# Editing a nanobody against a putative pre-16S rRNA nuclease

A glutamine on one of the target's helices lay among the tyrosines of the starting nanobody, with a stretch of valines and isoleucines beside it. The target is a putative pre-16S rRNA nuclease from the Terrabacteria group, or possibly one domain of it. All structures and effects described here came from computer prediction, and none was measured.

Target: MIYLGLDLGSKTLGISISDRTSTIATSLDVIRYKDYDDLLESLSKIVIERKVDSFVLGNPINLDGSLSKRSEETFKFKKLLEEKFSKDVYMQDERLSTVEAERILISNDTKRKNRKKVIDKVAATIILQGYLDRSNNEK

Starting nanobody: QVQLVESGGGLVQAGGSLRLSCAASGFTFPIYAAYWYRQAPGKEREWVAAIFLDGSITEYADSVKGRFTISRDNAKNTVYLQMNSLKPEDTAVYYCYVISDNPYWGQGTQVTVSA

Modelled complex:
Amino acid sequence: MIYLGLDLGSKTLGISISDRTSTIATSLDVIRYKDYDDLLESLSKIVIERKVDSFVLGNPINLDGSLSKRSEETFKFKKLLEEKFSKDVYMQDERLSTVEAERILISNDTKRKNRKKVIDKVAATIILQGYLDRSNNEK
Amino acid sequence: QVQLVESGGGLVQAGGSLRLSCAASGFTFPIYAAYWYRQAPGKEREWVAAIFLDGSITEYADSVKGRFTISRDNAKNTVYLQMNSLKPEDTAVYYCYVISDNPYWGQGTQVTVSA
């Protein structure tokens, strides 16, 4: 199965993809978007070209486990993905990822051009890799 | 040029301990996440442990919880796996896997646990 890993930001979507054996995640792209319709159209092209079977969407919950505003918006996006593509969308808890902490540090820094693009791709990759590892471990 | 070199494998009796190291060199971006995987003869590669950027967040496969400890030294750009209470079932080639600007694999180091 091929999974697409997604890290939803306010203006960008970080994207990773699994191999056909659902073992290793790799970075694919970072899409800048105006609205969710624009974003879903861009995703349609990737889903068709890469024959994506399912999505893994990062869930940016607060460190204490409560839902953040980002998490609430992310659940809205989950429903849009399910409606548009008729595919399963699995949620992956991000609070255990140090990449989210680094993204916060970078957002407060003036030297973010090249690093932010790399971090956004890396975040999506870590989200997907965490899902794949846990899923394979539970078997 | 980017390199990952595992070391610290070897032969040990059941109940013994080993410490694996994964030395990273040539990286221009941080190692955002690091992992240990293992592959026993005739088996698929399986995840063992994960550690993230600042070293405070770690995760373990159920089969190694309480016996293995992953750690990292960012000054040395090195990831460790402390393996205690080793069992014959832990016999495998152990691989370091890191996510930086791209994913990277080490070459593997053999761990053999005799009964």

Residues are numbered sequentially along each chain, with no antibody numbering scheme. Each variant was compared with the parent, the best design up to that point.

## 1. L53M+Y97M

L53M+Y97M was predicted to impair binding. The binder's L53, in CDR2, had no lasting target contact, while its Y97, in CDR3, rested against target I24 and Q129. The variant could not be placed reliably. Trading a rigid ring for flexible methionine may have loosened the fit, but neither edit was tested alone.

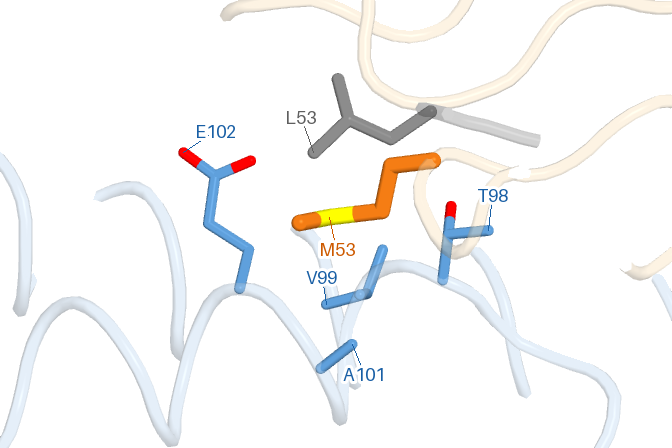
L53M near target V99, A101 and E102, overlaid on the parent's pose, with the old side chain gray, the new one orange and target residues blue. Each close-up shows one of several predicted models, with close polar atoms joined by dashes; the text follows the consensus of the predictions, so the two can differ.

## 2. I57K

I57K made a poorer predicted binder. In CDR2, I57 had leaned on target L96, and the lysine variant had no trustworthy pose. A positive charge probably suited this nonpolar contact poorly.

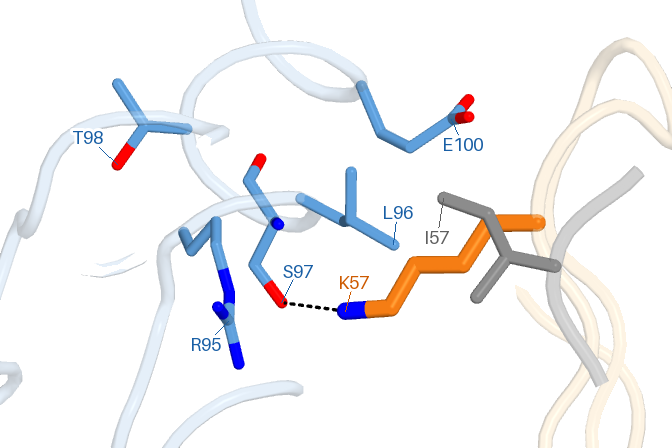
I57K near target R95, L96 and E100.

## 3. L53I+Y97F

L53I+Y97F was predicted to be harmful. Both edits were conservative: binder position 53 stayed aliphatic, and position 97 kept the ring that had touched target I24 and Q129, losing only its hydroxyl. Even so, the placement became uncertain, and the cost could not be assigned to either edit.

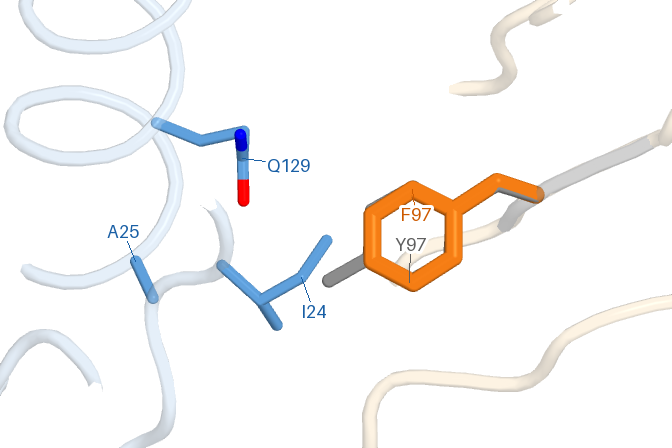
Y97F near target I24, A25 and Q129, overlaid on the parent's pose.

## 4. Y32L

Y32L was predicted to improve binding. The CDR1 tyrosine had lain against target I119 and V122, whereas leucine only grazed target L96, L105 and V122. The nanobody shifted, bringing its F29 onto target T110 and its P30 onto target L105 and N108. Meanwhile, binder I57 left target L96, and binder I99 left target T125.

The smaller side chain seems to have let neighboring CDR1 residues settle against the target. This variant became the parent.

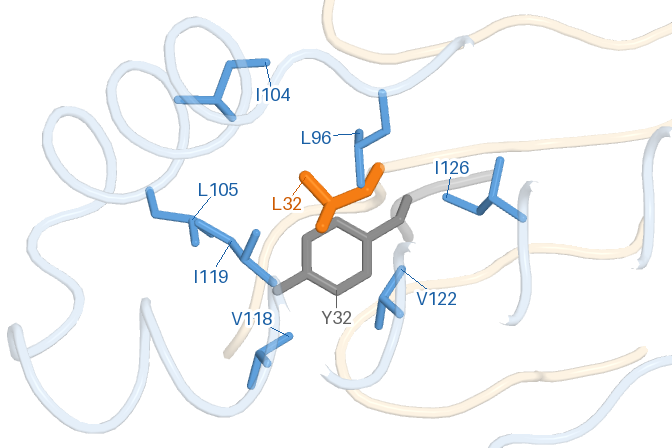
Y32L among target L96, L105, I119 and V122.

## 5. F29Y+Y35F

F29Y+Y35F gave a much poorer predicted binder. The edits added a hydroxyl to CDR1's F29, which had nestled against target L105, T110 and V118, and removed one from Y35, which had met target Q129. No dependable pose emerged to show which change mattered.

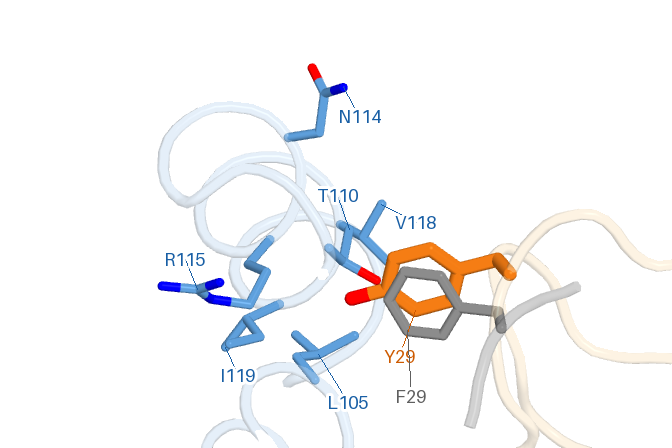
F29Y near target L105, T110 and V118.

## 6. D101I+N102W

D101I+N102W was predicted to impair binding severely. In CDR3, D101 had touched target V118 and hydrogen-bonded through its backbone to target K121, and N102 had also hydrogen-bonded to that lysine. The variant's position was unresolved. Bulky hydrophobic residues were plausibly poor replacements for small polar ones beside a charged amine.

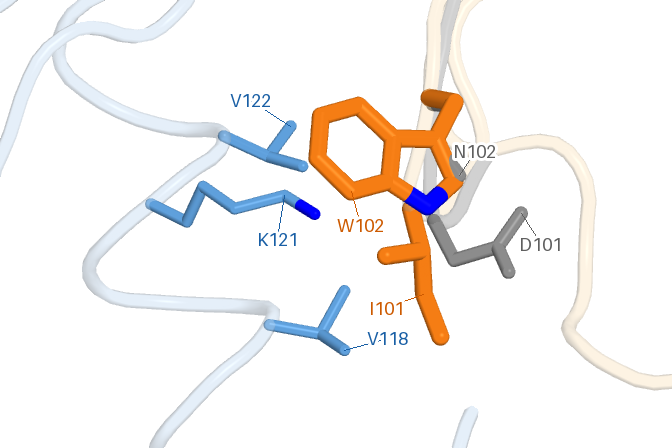
D101I+N102W near target V118, K121 and V122, overlaid on the parent's pose.

## 7. D54Y

D54Y was predicted to be very harmful. The CDR2 aspartate had only brushed target I104, too slight a contact to explain the result, and the variant could not be positioned with confidence. With target R103 nearby, losing the negative charge may have mattered, as may the added bulk.

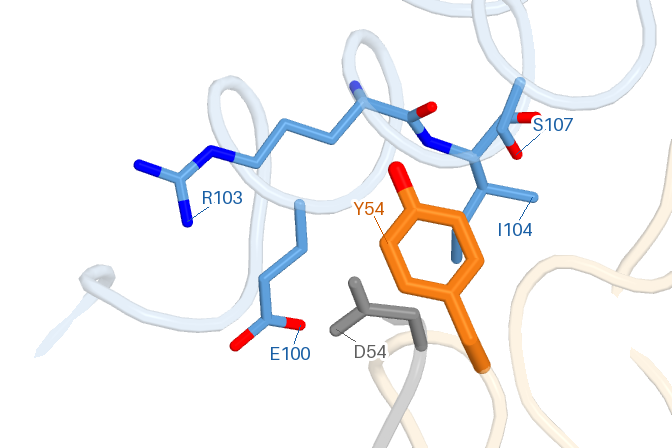
D54Y near target E100, R103 and I104.

## 8. F29Y+P103Q

F29Y+P103Q produced a better predicted binder. The binder's Y29 kept the contacts with target T110 and V118 but lost the one with L105. In CDR3, P103 had made no consistent contact, whereas glutamine hydrogen-bonded to the backbone of target A25 and lay against target T26. The backbone of binder T28 also gained a hydrogen bond to target N108.

Unlike proline, glutamine has an amide that can pair with an exposed strand backbone. That may explain the gain, although the edits were not separated. Both were carried forward, so F29Y was evidently acceptable in this combination, despite variant 5.

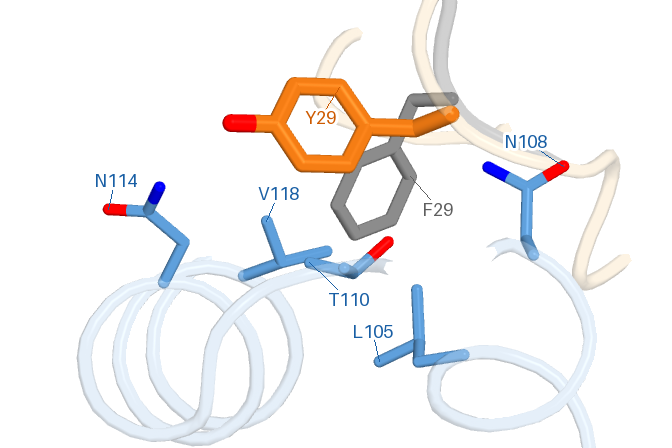
F29Y near target L105, N108, T110 and V118.

## 9. Y29T+D54L

Y29T+D54L was predicted to weaken binding greatly. Threonine removed the binder ring that had covered target T110 and V118, and leucine removed the charge from an aspartate that skimmed target I104. No reliable pose remained. Either loss could have been responsible, though replacing D54 had already been costly in variant 7.

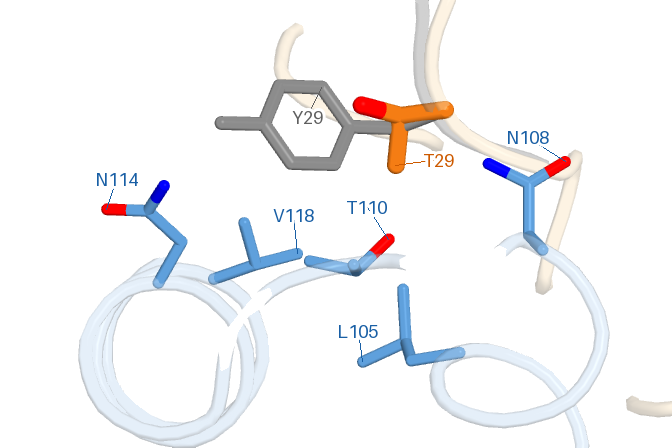
Y29T near target L105, T110 and V118, overlaid on the parent's pose.

## 10. Y97F

On its own, Y97F was predicted to impair binding. The binder's tyrosine had rested against target Q129, which phenylalanine scarcely reached. The hydroxyl apparently helped fill this polar spot, even without an identified hydrogen bond. That reading also fits variants 1 and 3, both of which lacked it.

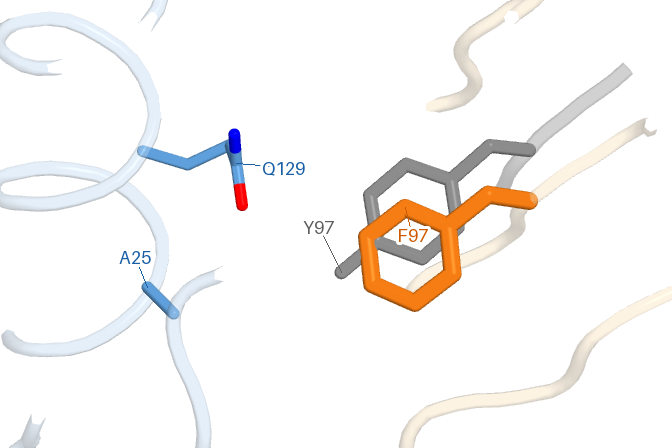
Y97F beside target A25 and Q129.

## 11. Y35P

Y35P made a far poorer predicted binder. It removed a binder ring from target Q129 and left the pose in doubt. Proline also lacks a backbone amide hydrogen, so it may have disturbed the strand leading out of CDR1.

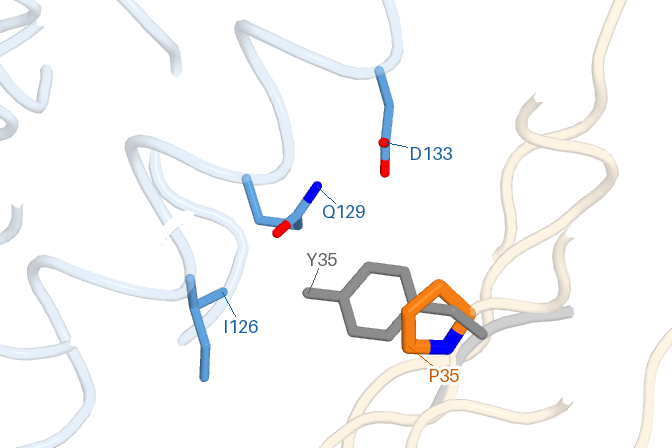
Y35P near target I126, Q129 and D133, overlaid on the parent's pose.

## 12. F52Y+S100N

F52Y+S100N was predicted to be helpful. In CDR2, Y52 lay against target R95 and I126, just as phenylalanine had. In CDR3, N100 touched target V118 and V122 as lightly as serine had, while neighboring D101 registered a gain in packing against target V118.

Tyrosine can suit a border between charged and nonpolar residues, but these small contact changes did not clearly explain the gain or single out an edit. Both entered the parent.

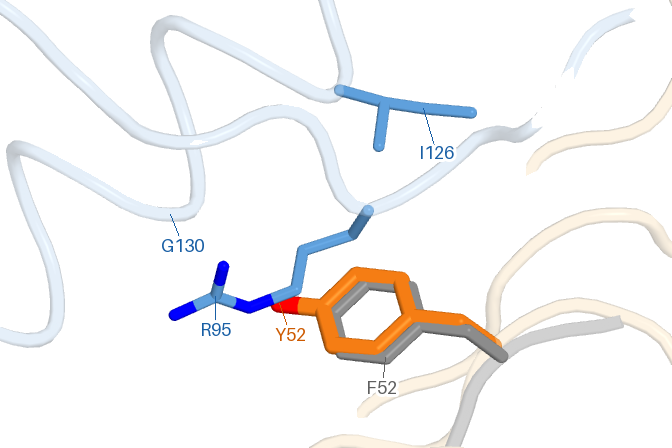
F52Y near target R95, I126 and G130.

## 13. Y35P+D101E

Y35P+D101E yielded a poorer predicted binder. Here the binder's P35 still touched target Q129, and its E101 kept the contact with target V118 but lost the backbone hydrogen bond to target K121.

Elsewhere, binder L32 reached target I104, and binder Y37 gained a contact and a hydrogen bond with target T23. However, Y37 stopped packing against target D133, binder A33 left target I126, and binder Y52 left target R95. The new contacts apparently did not offset these losses.

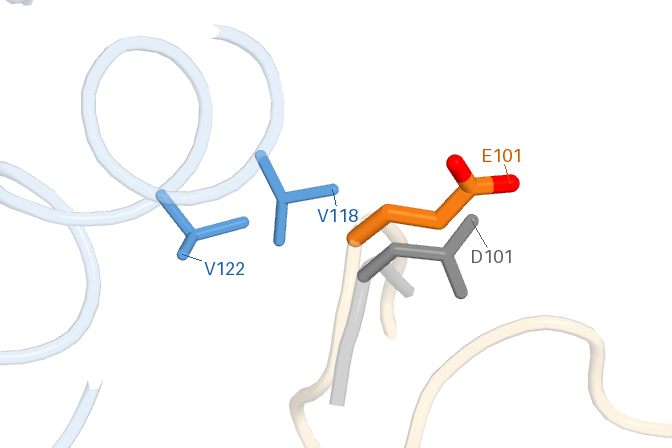
D101E beside target V118 and V122.

## 14. D101M+N102Y

D101M+N102Y was predicted to be highly damaging to binding. The nanobody adopted a different pose, with its M101 against target I126 and Q129 instead of V118, and its Y102 making no persistent contact. Neither residue still hydrogen-bonded to target K121. Together with variant 6, this suggested that the small polar pair helped hold CDR3 in place.

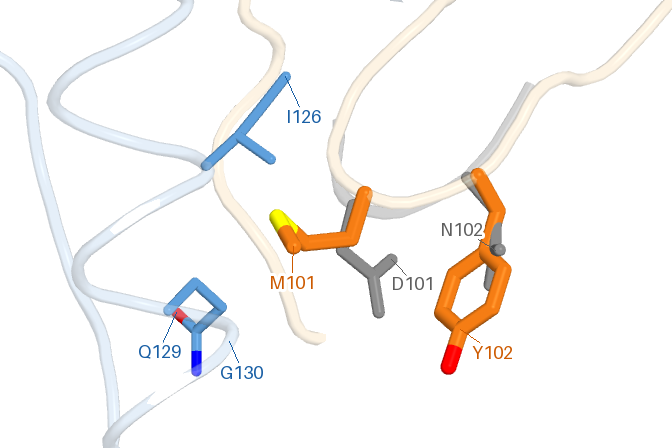
D101M+N102Y near target I126, Q129 and G130, with the parent overlaid on the new pose.

## 15. I99F

I99F was predicted to impair binding sharply. The CDR3 isoleucine had fitted against target V122 and I126, and the variant had no convincing placement. Since both side chains are hydrophobic, the larger, flatter ring was probably the wrong shape for this helix face.

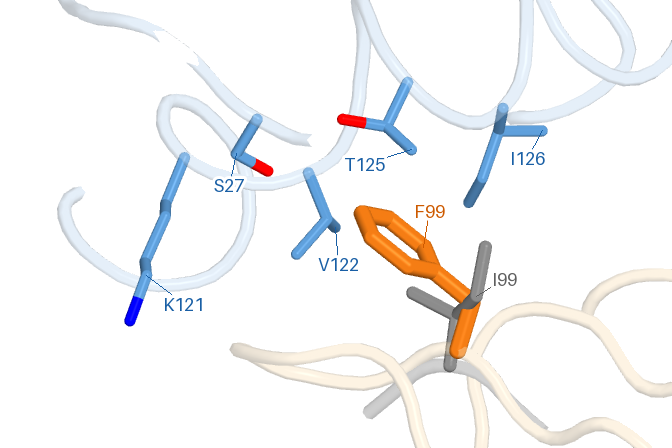
I99F near target V122, T125 and I126, overlaid on the parent's pose.

## 16. L53E+D101L

L53E+D101L gave a markedly poorer predicted binder. By now, binder L53 sat against target L96, E100, A101 and I104, so glutamate would have put a charge on a largely nonpolar patch beside another acid. D101L replaced the binder aspartate that had met target V118 and K121. The pose was uncertain, and either edit could have contributed.

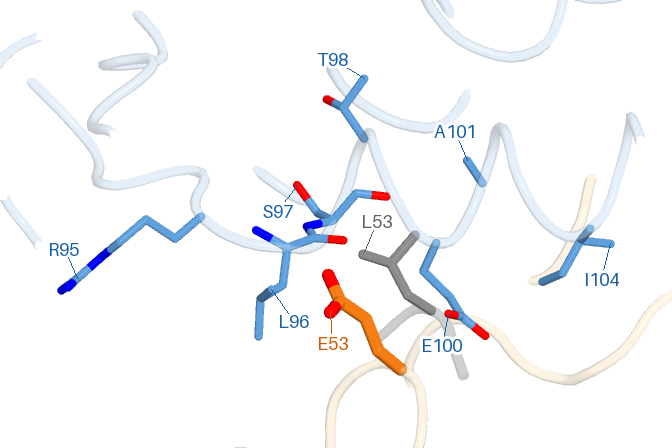
L53E near target L96, E100, A101 and I104.

## What the target wants from a binder

The best design was variant 12, carrying F29Y+Y32L+F52Y+S100N+P103Q. It was a far better predicted binder than the starting nanobody, although its modelled interface was only moderately confident.

Final nanobody: QVQLVESGGGLVQAGGSLRLSCAASGFTYPILAAYWYRQAPGKEREWVAAIYLDGSITEYADSVKGRFTISRDNAKNTVYLQMNSLKPEDTAVYYCYVINDNQYWGQGTQVTVSA

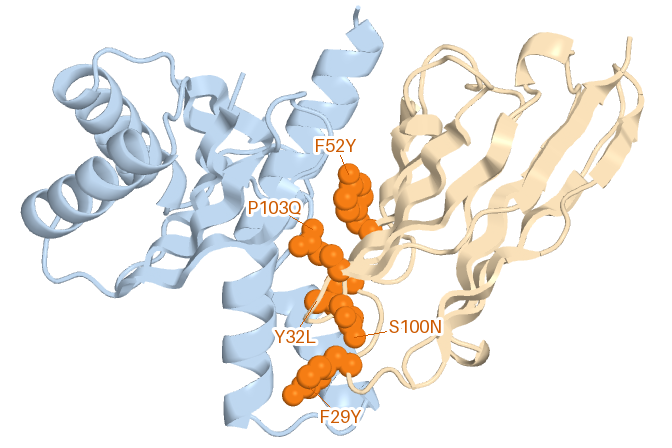
The final complex, with the target pale blue, the binder pale orange and side chains that differ from the start as orange spheres.

The predictions favored closely fitting hydrophobic residues along the target's helices: binder I99 against V122 and I126, and binder L53 against L96, A101 and I104. In CDR1, they favored leucine over tyrosine at 32, with Y29 and P30 covering target I104, L105, T110 and V118. Tyrosine suited binder positions 35 and 97, near target Q129, and 52, between target R95 and I126.

Polar contacts surrounded these. The binder's D101 and N102 held target K121, its Q103 reached the backbone of target A25, and its D54 formed a salt bridge with target R103. Binder Y37 hydrogen-bonded to target Q129 and D133, and binder E59 paired with target R95 and R134, though neither binder position was edited.

On the binder, the predictions argued against phenylalanine at 97 or 99, proline at 35, lysine at 57 and tyrosine at 54. With less certainty, because the edits came in pairs, they also disfavored an acid at 53 and large hydrophobic residues at 101 and 102.